Substitutions in an antibody Fv against an Enterobacterales DUF596 domain-containing protein

Target sequence: MNIEHEFHELCDALKGRNLQVVWWATESFYHTFSERKECFFLILSRLLNEKKIYLAKHGILLNGTVDEQIARFRQVFPKSEDEMEDGFWFFDEGCPGGAVWLLEDGSLEWT

Starting Fv: VH: EVQLVESGGGLIQPGGSLRLSCAASGLTISFYAMSWVRQAPGKGLEWVSVITFFGKTYYADSVKGRFTISRDNSKNTLYLQMNSLRAEDTAVYYCARLPGKYHSWGQGTLVTVSS VL: DIQMTQSPSSLSASVGDRVTITCQASQDNNSNVNWYQQKPGKAPKLLIYDTDKLQTGVPSRFSGSGSGTDFTFTISSLQPEDIATYYCQQSDYNQWTFGQGTRLEIK

Backbone model:
Amino acid sequence: MNIEHEFHELCDALKGRNLQVVWWATESFYHTFSERKECFFLILSRLLNEKKIYLAKHGILLNGTVDEQIARFRQVFPKSEDEMEDGFWFFDEGCPGGAVWLLEDGSLEWT
Amino acid sequence: EVQLVESGGGLIQPGGSLRLSCAASGLTISFYAMSWVRQAPGKGLEWVSVITFFGKTYYADSVKGRFTISRDNSKNTLYLQMNSLRAEDTAVYYCARLPGKYHSWGQGTLVTVSS
Amino acid sequence: DIQMTQSPSSLSASVGDRVTITCQASQDNNSNVNWYQQKPGKAPKLLIYDTDKLQTGVPSRFSGSGSGTDFTFTISSLQPEDIATYYCQQSDYNQWTFGQGTRLEIK
């Protein structure tokens, strides 16, 4: 399965969902932590660059370019399945942000 | 605590149809790749089918065209529709979240296909 | 598609023995393998995930190793409660492949 080929269906299924659900979705493509991590960042990068989502922490949109925001996530991203806690890490204070969906009417859906 | 509870197994004649259900609690099945795996009596584990996070389905060659995996997200339930059953389909059927650290398996439901 | 060939198909060993089970993939796709224990009438239990990582609550006598197409599962000192069938498993994007199983008995 090529994630590029499936991205439109994947994006539709992810609409309105938080980053934990994005992490779980990587199970449909890969089964190792390392591959799932790279899959997660591929999805996150495309969602940000295509302006489907913003990232926010404590109700405030993150500063910086998409690349800078991705770099912040990479720096603190869990190194193992244990640290990821089945995606519960995305609710940890150390996580740089959560997803905010930009809907077709221009409104924001906070996750 | 995650629970996956299979049901719908039973005795059926060859050529018959049966629908298995897997009721989930403690996880939302639409958030994962969910699978059916079967085990014939005295034999090994055989993967049967998967439905992905975004609803795409895949099947083992042995069941392709005869079995259909589906889910009802409002009931948090996974299904396996089994048509044109054969004696070799006799097995305990498990539903499962993708194998890995946070895997989940049900207890299984027995399907017996016999005259 | 990947096939997983597991060796041996059955094994008899004494308490305290070191037990080794191998699994060979038909192709190297940079995947890892999982190892399961199954006791009669029970669902499979995950022991080792991602080739060499021990699942929570699993005794340290169990271990896994390997890369490419060749993977190994080891019980360093066999215990009576380890009577079971053991399976390796590798997943691809759209299907999962189990080895045929190794039945382990105590002499």

The site combines a hydrophobic patch (L10, A13, L14, V21, W24, A25), acidic residues beside it (E6, E9, E27), a loop carrying H31 and T32, and an acidic stretch (E81, D82, E85, D86). Antibody residues are marked HC or LC, for heavy or light chain, and numbered sequentially along each chain. Unmarked residues belong to the target. All structures and binding outcomes here are predictions from modelling, not measurements. Each step is compared with the baseline, the best design so far.

Step 1 pairs HC F54L with LC N94Y. In CDR-H2, HC F54 rests against M1, E6, E9, L10 and F29, while LC N94, in CDR-L3, has no stable contact. Predicted binding is stronger, and both substitutions enter the baseline. The leucine keeps E6, E9 and L10, HC K56 gains a salt bridge to E9, and LC W96 meets H31. A smaller hydrophobic residue may let the loop settle better, though the tyrosine, still off the target, could contribute indirectly.

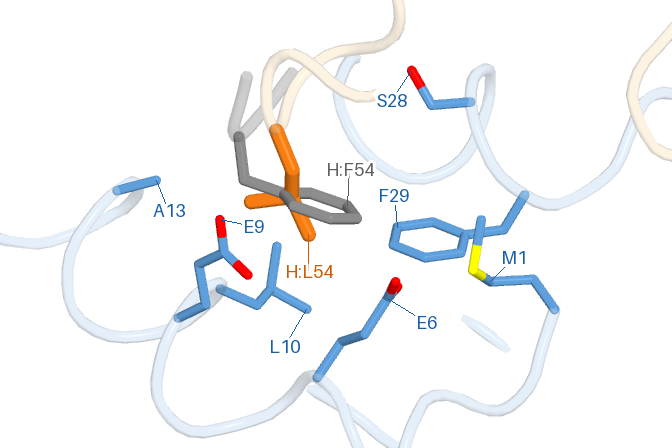
HC F54L near E6, E9, L10 and F29, with the old side chain gray, the new one orange and target residues blue. These views use one predicted model apiece and draw its polar contacts as dashes; the discussion ignores those that don't recur across predictions.

Step 2 restores the phenylalanine with HC L54F and adds LC S91F. The leucine lies against E6, E9 and L10, and LC S91, in CDR-L3, hydrogen-bonds to H31. The modelled interaction gets weaker, so the baseline stands. HC F54 regains F29, but the HC K56 bridge to E9 disappears, and LC F91 touches H31 without a hydrogen bond. The added packing seems not to repay the lost polar contacts.

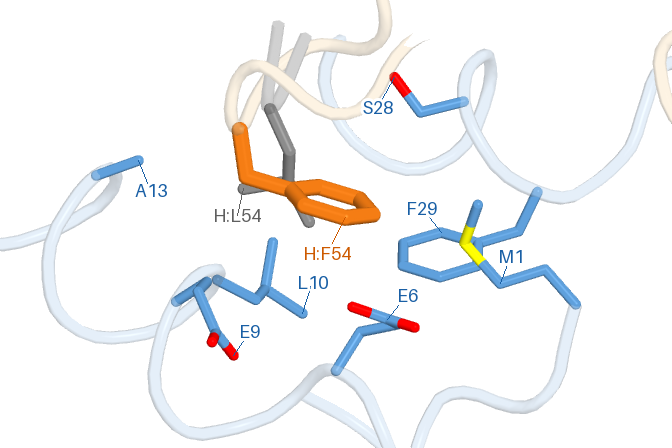
HC L54F beside E6, E9, L10 and F29.

Step 3 makes HC Y32H in CDR-H1, where the tyrosine leans on W24. Predicted binding is stronger, and the histidine is carried forward. It keeps the W24 contact and adds a hydrogen bond to E27. A compact ring that can donate a hydrogen bond plausibly suits a spot between an indole and a carboxylate.

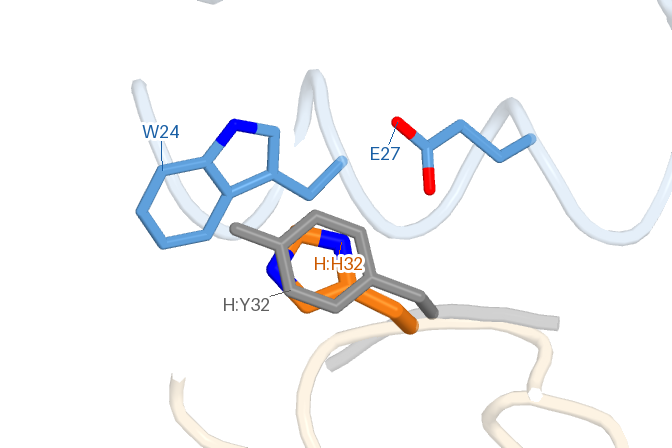
HC Y32H with W24 and E27.

Step 4 combines HC A33E and LC D50S. The CDR-H1 alanine only grazes E27 and S28, and the CDR-L2 aspartate sits near the like charge of E81. The modelled interaction gets stronger, and both join the baseline. HC E33 hydrogen-bonds to H31, while LC S50 just brushes E81. HC P99 now packs against E27 and HC K101 makes a backbone hydrogen bond to E81, although HC H32 loses its bond to E27. The new bond to H31, relief of charge repulsion, or both may account for the gain.

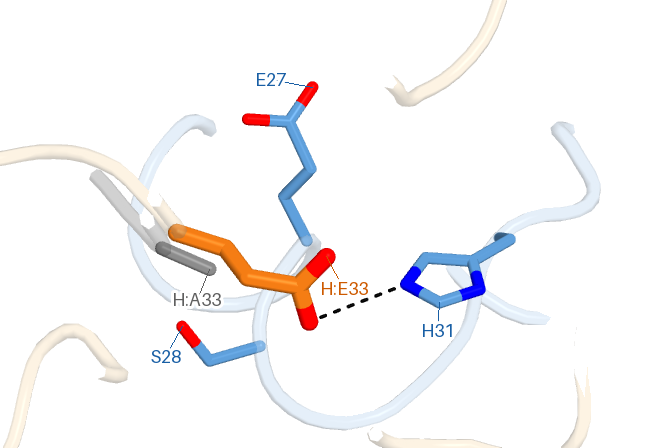
HC A33E among E27, S28 and H31.

Step 5 tries HC F53M with LC N32W. HC F53, in CDR-H2, covers L10, A13, L14, V21 and A25 and has a backbone hydrogen bond to S28. LC N32, in CDR-L1, hardly reaches T32. Predicted binding is weaker, and the pair is dropped. The methionine keeps the backbone bond but loses L14 and V21, while the tryptophan adds packing on H31 and T32. A flexible chain probably fills the hydrophobic patch less well than a broad ring.

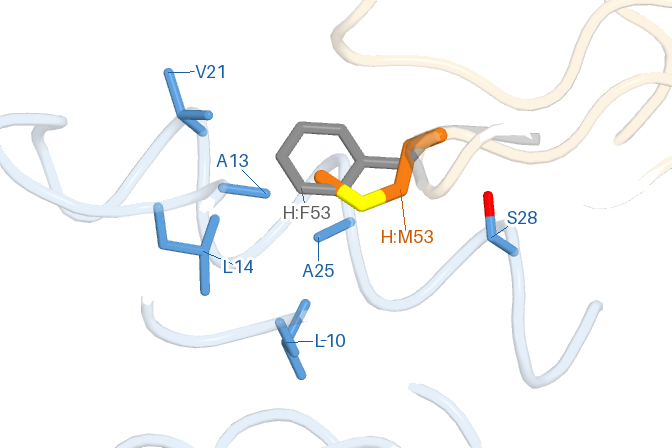
HC F53M at L10, A13, L14, V21, A25 and S28.

Step 6 introduces HC E33S and HC Y102R. The glutamate bonds to H31, and the CDR-H3 tyrosine bonds to the E81 backbone while lying against E85 and D86. The modelled interaction gets much weaker, and neither is kept. Both hydrogen bonds are gone, and the arginine packs against D86 and F88 without forming a salt bridge. CDR-H3 contacts also rearrange, with HC P99 leaving E27 and H31. Positive charge near an acidic stretch seems a poor exchange for well-placed hydrogen bonds.

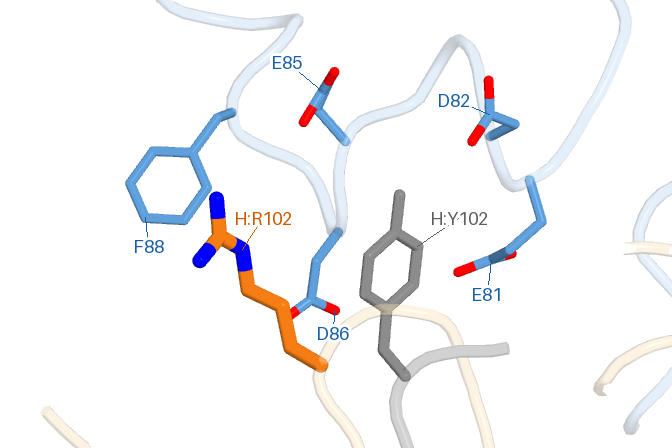
HC Y102R near E81, D82, E85, D86 and F88.

Step 7 makes LC S31F and LC Y49V. The CDR-L1 serine has no lasting contact, and the tyrosine, a framework residue, rests on E81. Predicted binding is much weaker, leaving the baseline in place. Neither new side chain holds a target contact. HC P99 also loses E27, and HC K101 its backbone bond to E81, which suggests that the tyrosine helps position CDR-H3.

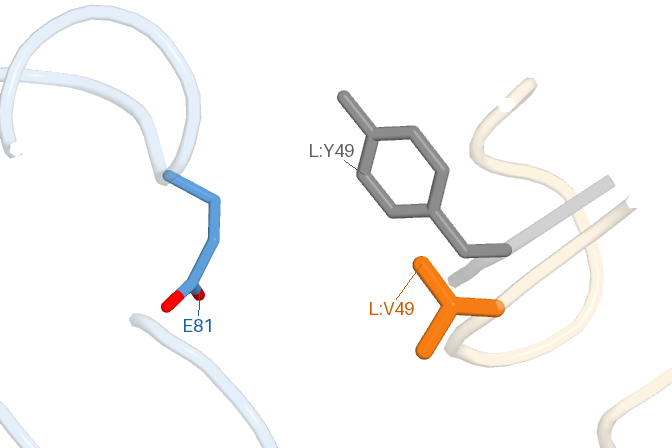
LC Y49V beside E81.

Step 8 pairs HC L54E with HC Y58F, both in CDR-H2. The leucine contacts E6, E9 and L10, whereas the tyrosine only skims M1. The pair is set aside because the modelled interaction gets much weaker. HC E54 gives up the packing and puts negative charge next to E6, HC F58 has no stable contact, and the HC E33 bond to H31 is lost. Repulsion in place of hydrophobic contact is the likeliest cause.

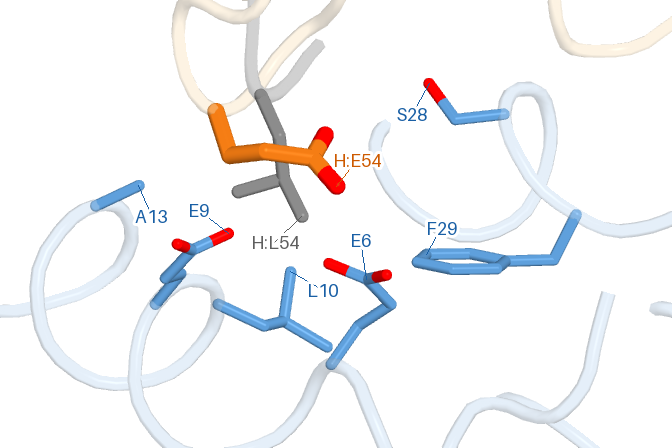
HC L54E near E6, E9, L10 and F29.

Step 9 tests HC E33Q with LC S91E, replacing residues that each hydrogen-bond to H31. Predicted binding is weaker, so the baseline holds. LC E91 still bonds to H31, but HC Q33 merely grazes E27 and S28, and HC K101 loses its backbone bond to E81. Since neither serine nor glutamine at HC 33 keeps the bond to H31, it may need the carboxylate as well as the reach.

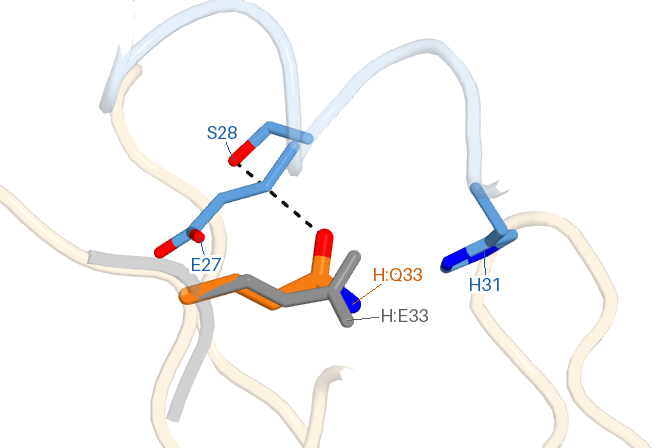
HC E33Q with E27, S28 and H31.

Step 10 makes LC S31G and LC S50I. LC S31 has no stable contact, and LC S50 lightly touches E81. The modelled interaction gets weaker, and both serines stay. Neither replacement engages the target, and the contacts offer little to explain the drop.

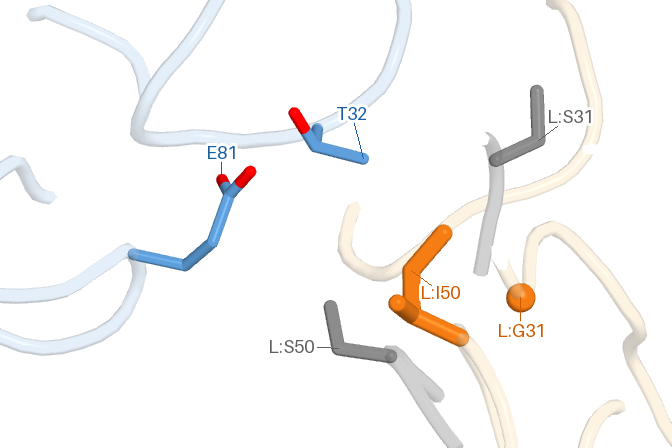
LC S50I and LC S31G with T32 and E81.

Step 11 is HC Y102F, at the tyrosine that bonds to the E81 backbone and lies on E85 and D86. Predicted binding is weaker, and the tyrosine is retained. The phenylalanine packs against E81, E85 and D86 but cannot make the hydrogen bond. Nearby contacts shift, and the HC H32 bond to E27 returns without making up the loss. Because only the hydroxyl is removed, this is good evidence that it matters in the model.

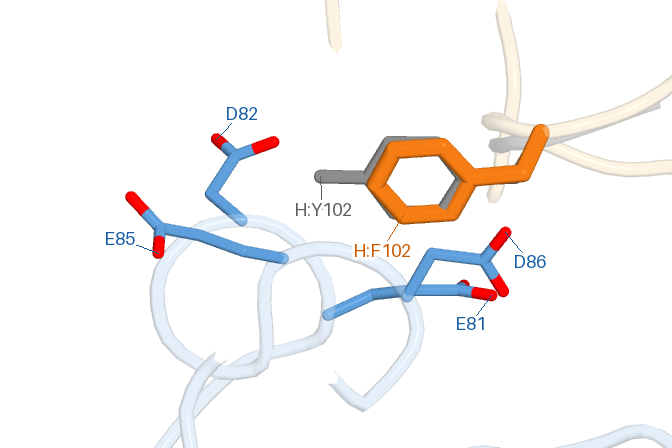
HC Y102F against E81, D82, E85 and D86.

Step 12 combines HC Y58H and HC Y102G. The first tyrosine skims M1, and the second spans E81, E85 and D86. The modelled interaction gets weaker, and the baseline is unchanged. The histidine finds no stable partner, and the glycine scarcely reaches D86. Losing both ring and hydroxyl at HC 102 probably explains the decline.

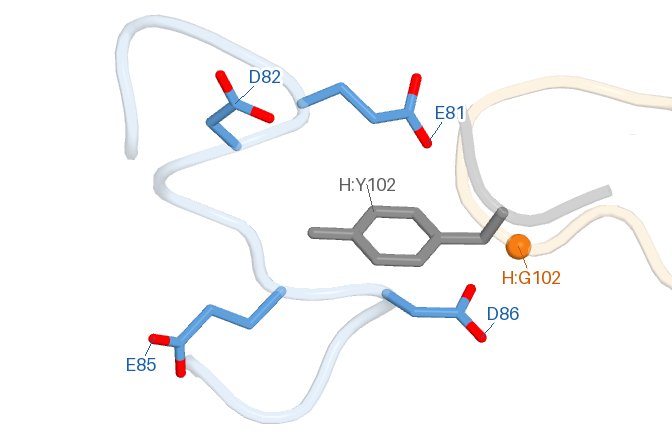
HC Y102G near E81, D82, E85 and D86.

Step 13 pairs HC T52G with HC Y102D. The CDR-H2 threonine is in marginal contact with S28, and the tyrosine bonds to the E81 backbone. Predicted binding is much weaker, and the variant is discarded. The model cannot place it on the target with confidence, so its contacts are unknown. An aspartate facing the acidic stretch would be expected to repel it, and the glycine may also loosen CDR-H2.

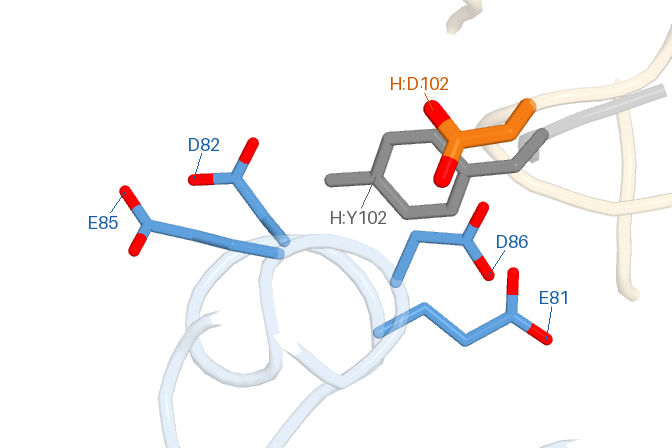
HC Y102D laid onto the baseline pose, with E81, D82, E85 and D86.

Step 14 tries HC F31L and HC Y58W. The CDR-H1 phenylalanine sits against R17, V21 and W24, and the tyrosine grazes M1. The modelled interaction gets weaker, so neither advances. The leucine keeps V21 and W24 but loses R17, the tryptophan gains no stable contact, and HC P99 leaves E27 and H31. An aromatic face may be better at spanning the arginine and its hydrophobic neighbours.

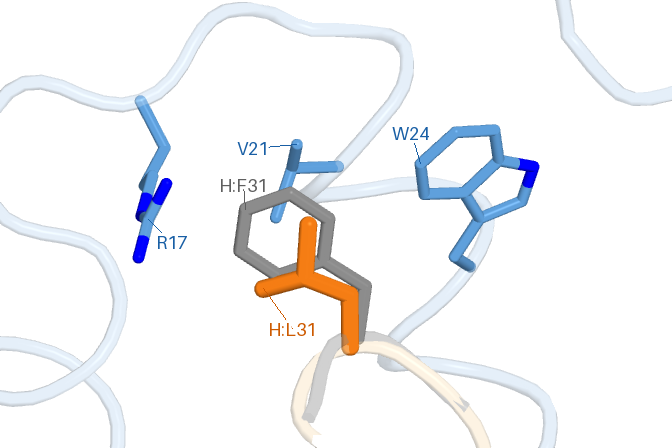
HC F31L beside R17, V21 and W24.

Step 15 makes HC Y102Q, again at the tyrosine contacting E81, E85 and D86. Predicted binding is weaker, and the baseline stands. The glutamine packs only against D86. Although it can donate hydrogen bonds, it makes none to E81, suggesting that the tyrosine's rigid ring is needed to deliver the donor to the right place.

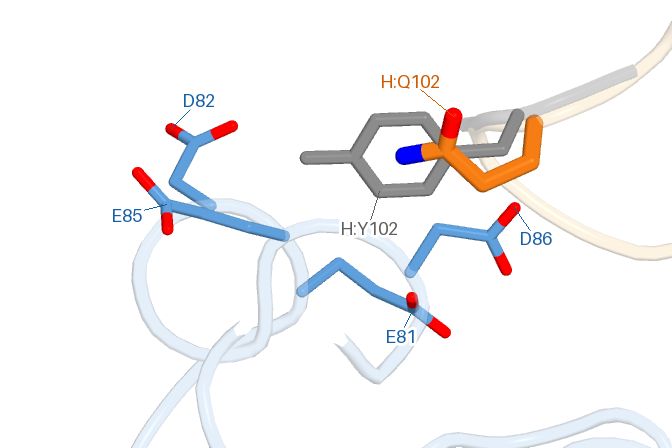
HC Y102Q with E81, D82, E85 and D86.

Step 16 is LC Y49M, at the framework tyrosine resting on E81. The modelled interaction gets much weaker, and the tyrosine stays. The methionine still touches E81, and LC T56 gains a hydrogen bond to D82, while the LC S91 bond to H31 becomes a backbone one. As with valine here, HC P99 loses E27 and HC K101 loses its backbone bond to E81. This single substitution supports the inference that the ring braces CDR-H3.

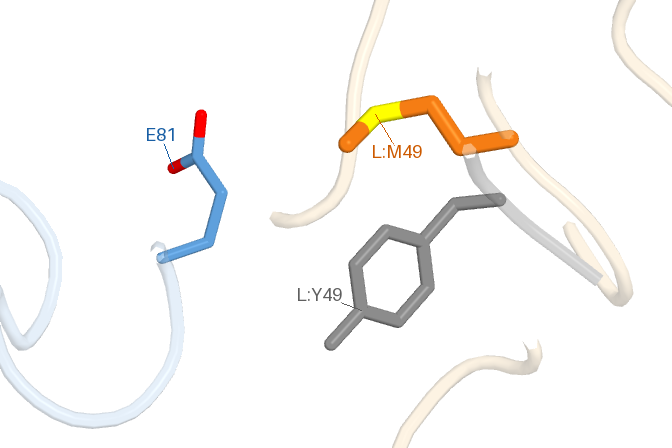
LC Y49M next to E81.

Step 17 makes HC K101T in CDR-H3. The lysine packs against E81 and D82, with a backbone hydrogen bond to the former and a salt bridge to the latter. Predicted binding is weaker, and the lysine is retained. The threonine keeps only the packing on E81, presumably lacking the length and charge to engage D82.

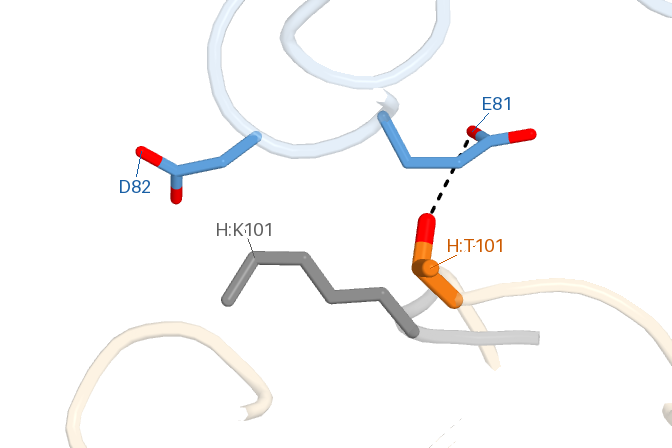
HC K101T near E81 and D82.

The best design is the baseline from step 4, carrying HC Y32H, HC A33E, HC F54L, LC D50S and LC N94Y. Its modelled interface is confident, and its predicted binding is much stronger than that of the starting Fv.

Final Fv: VH: EVQLVESGGGLIQPGGSLRLSCAASGLTISFHEMSWVRQAPGKGLEWVSVITFLGKTYYADSVKGRFTISRDNSKNTLYLQMNSLRAEDTAVYYCARLPGKYHSWGQGTLVTVSS VL: DIQMTQSPSSLSASVGDRVTITCQASQDNNSNVNWYQQKPGKAPKLLIYSTDKLQTGVPSRFSGSGSGTDFTFTISSLQPEDIATYYCQQSDYYQWTFGQGTRLEIK

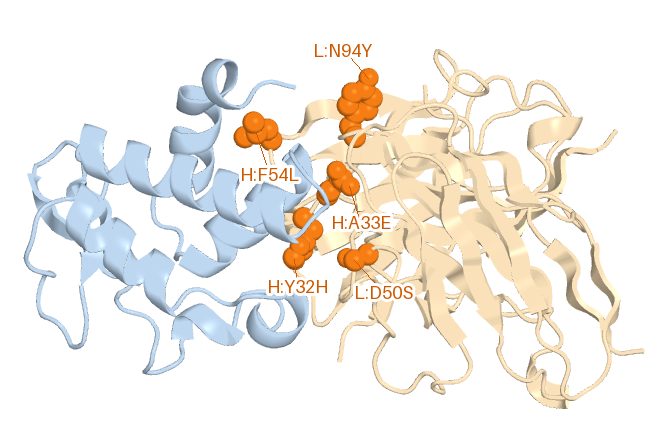
The final complex, with the target pale blue, the Fv pale orange and side chains that differ from the start as orange spheres.

On the hydrophobic side of this target, the predictions favor aromatic rings at HC F53, over L10, A13, L14, V21 and A25, and at HC F31, against R17, V21 and W24. They also favor histidine at HC 32 beside W24 and leucine at HC 54 beside L10. At H31, the favored design offers hydrogen bonds from HC E33 and LC S91, with packing from HC P99 and LC W96. Support for the choices at HC 31, 33, 53 and 54 and LC 50 and 91 comes only from paired substitutions.

For the acidic residues, the favored design places positive charge where it forms salt bridges: HC K56 to E9, HC R97 to E27 and D86, and HC K101 to D82. Single substitutions support that last lysine and the tyrosines at HC 102, which bonds to the E81 backbone, and LC 49, which appears to hold CDR-H3 in place. The predictions argue against replacing either tyrosine and against acidic side chains at HC 54, HC 102 or LC 50, where they face the target's own carboxylates. They show no benefit from added bulk at HC 58 or LC 31, where the larger rings find no stable contact.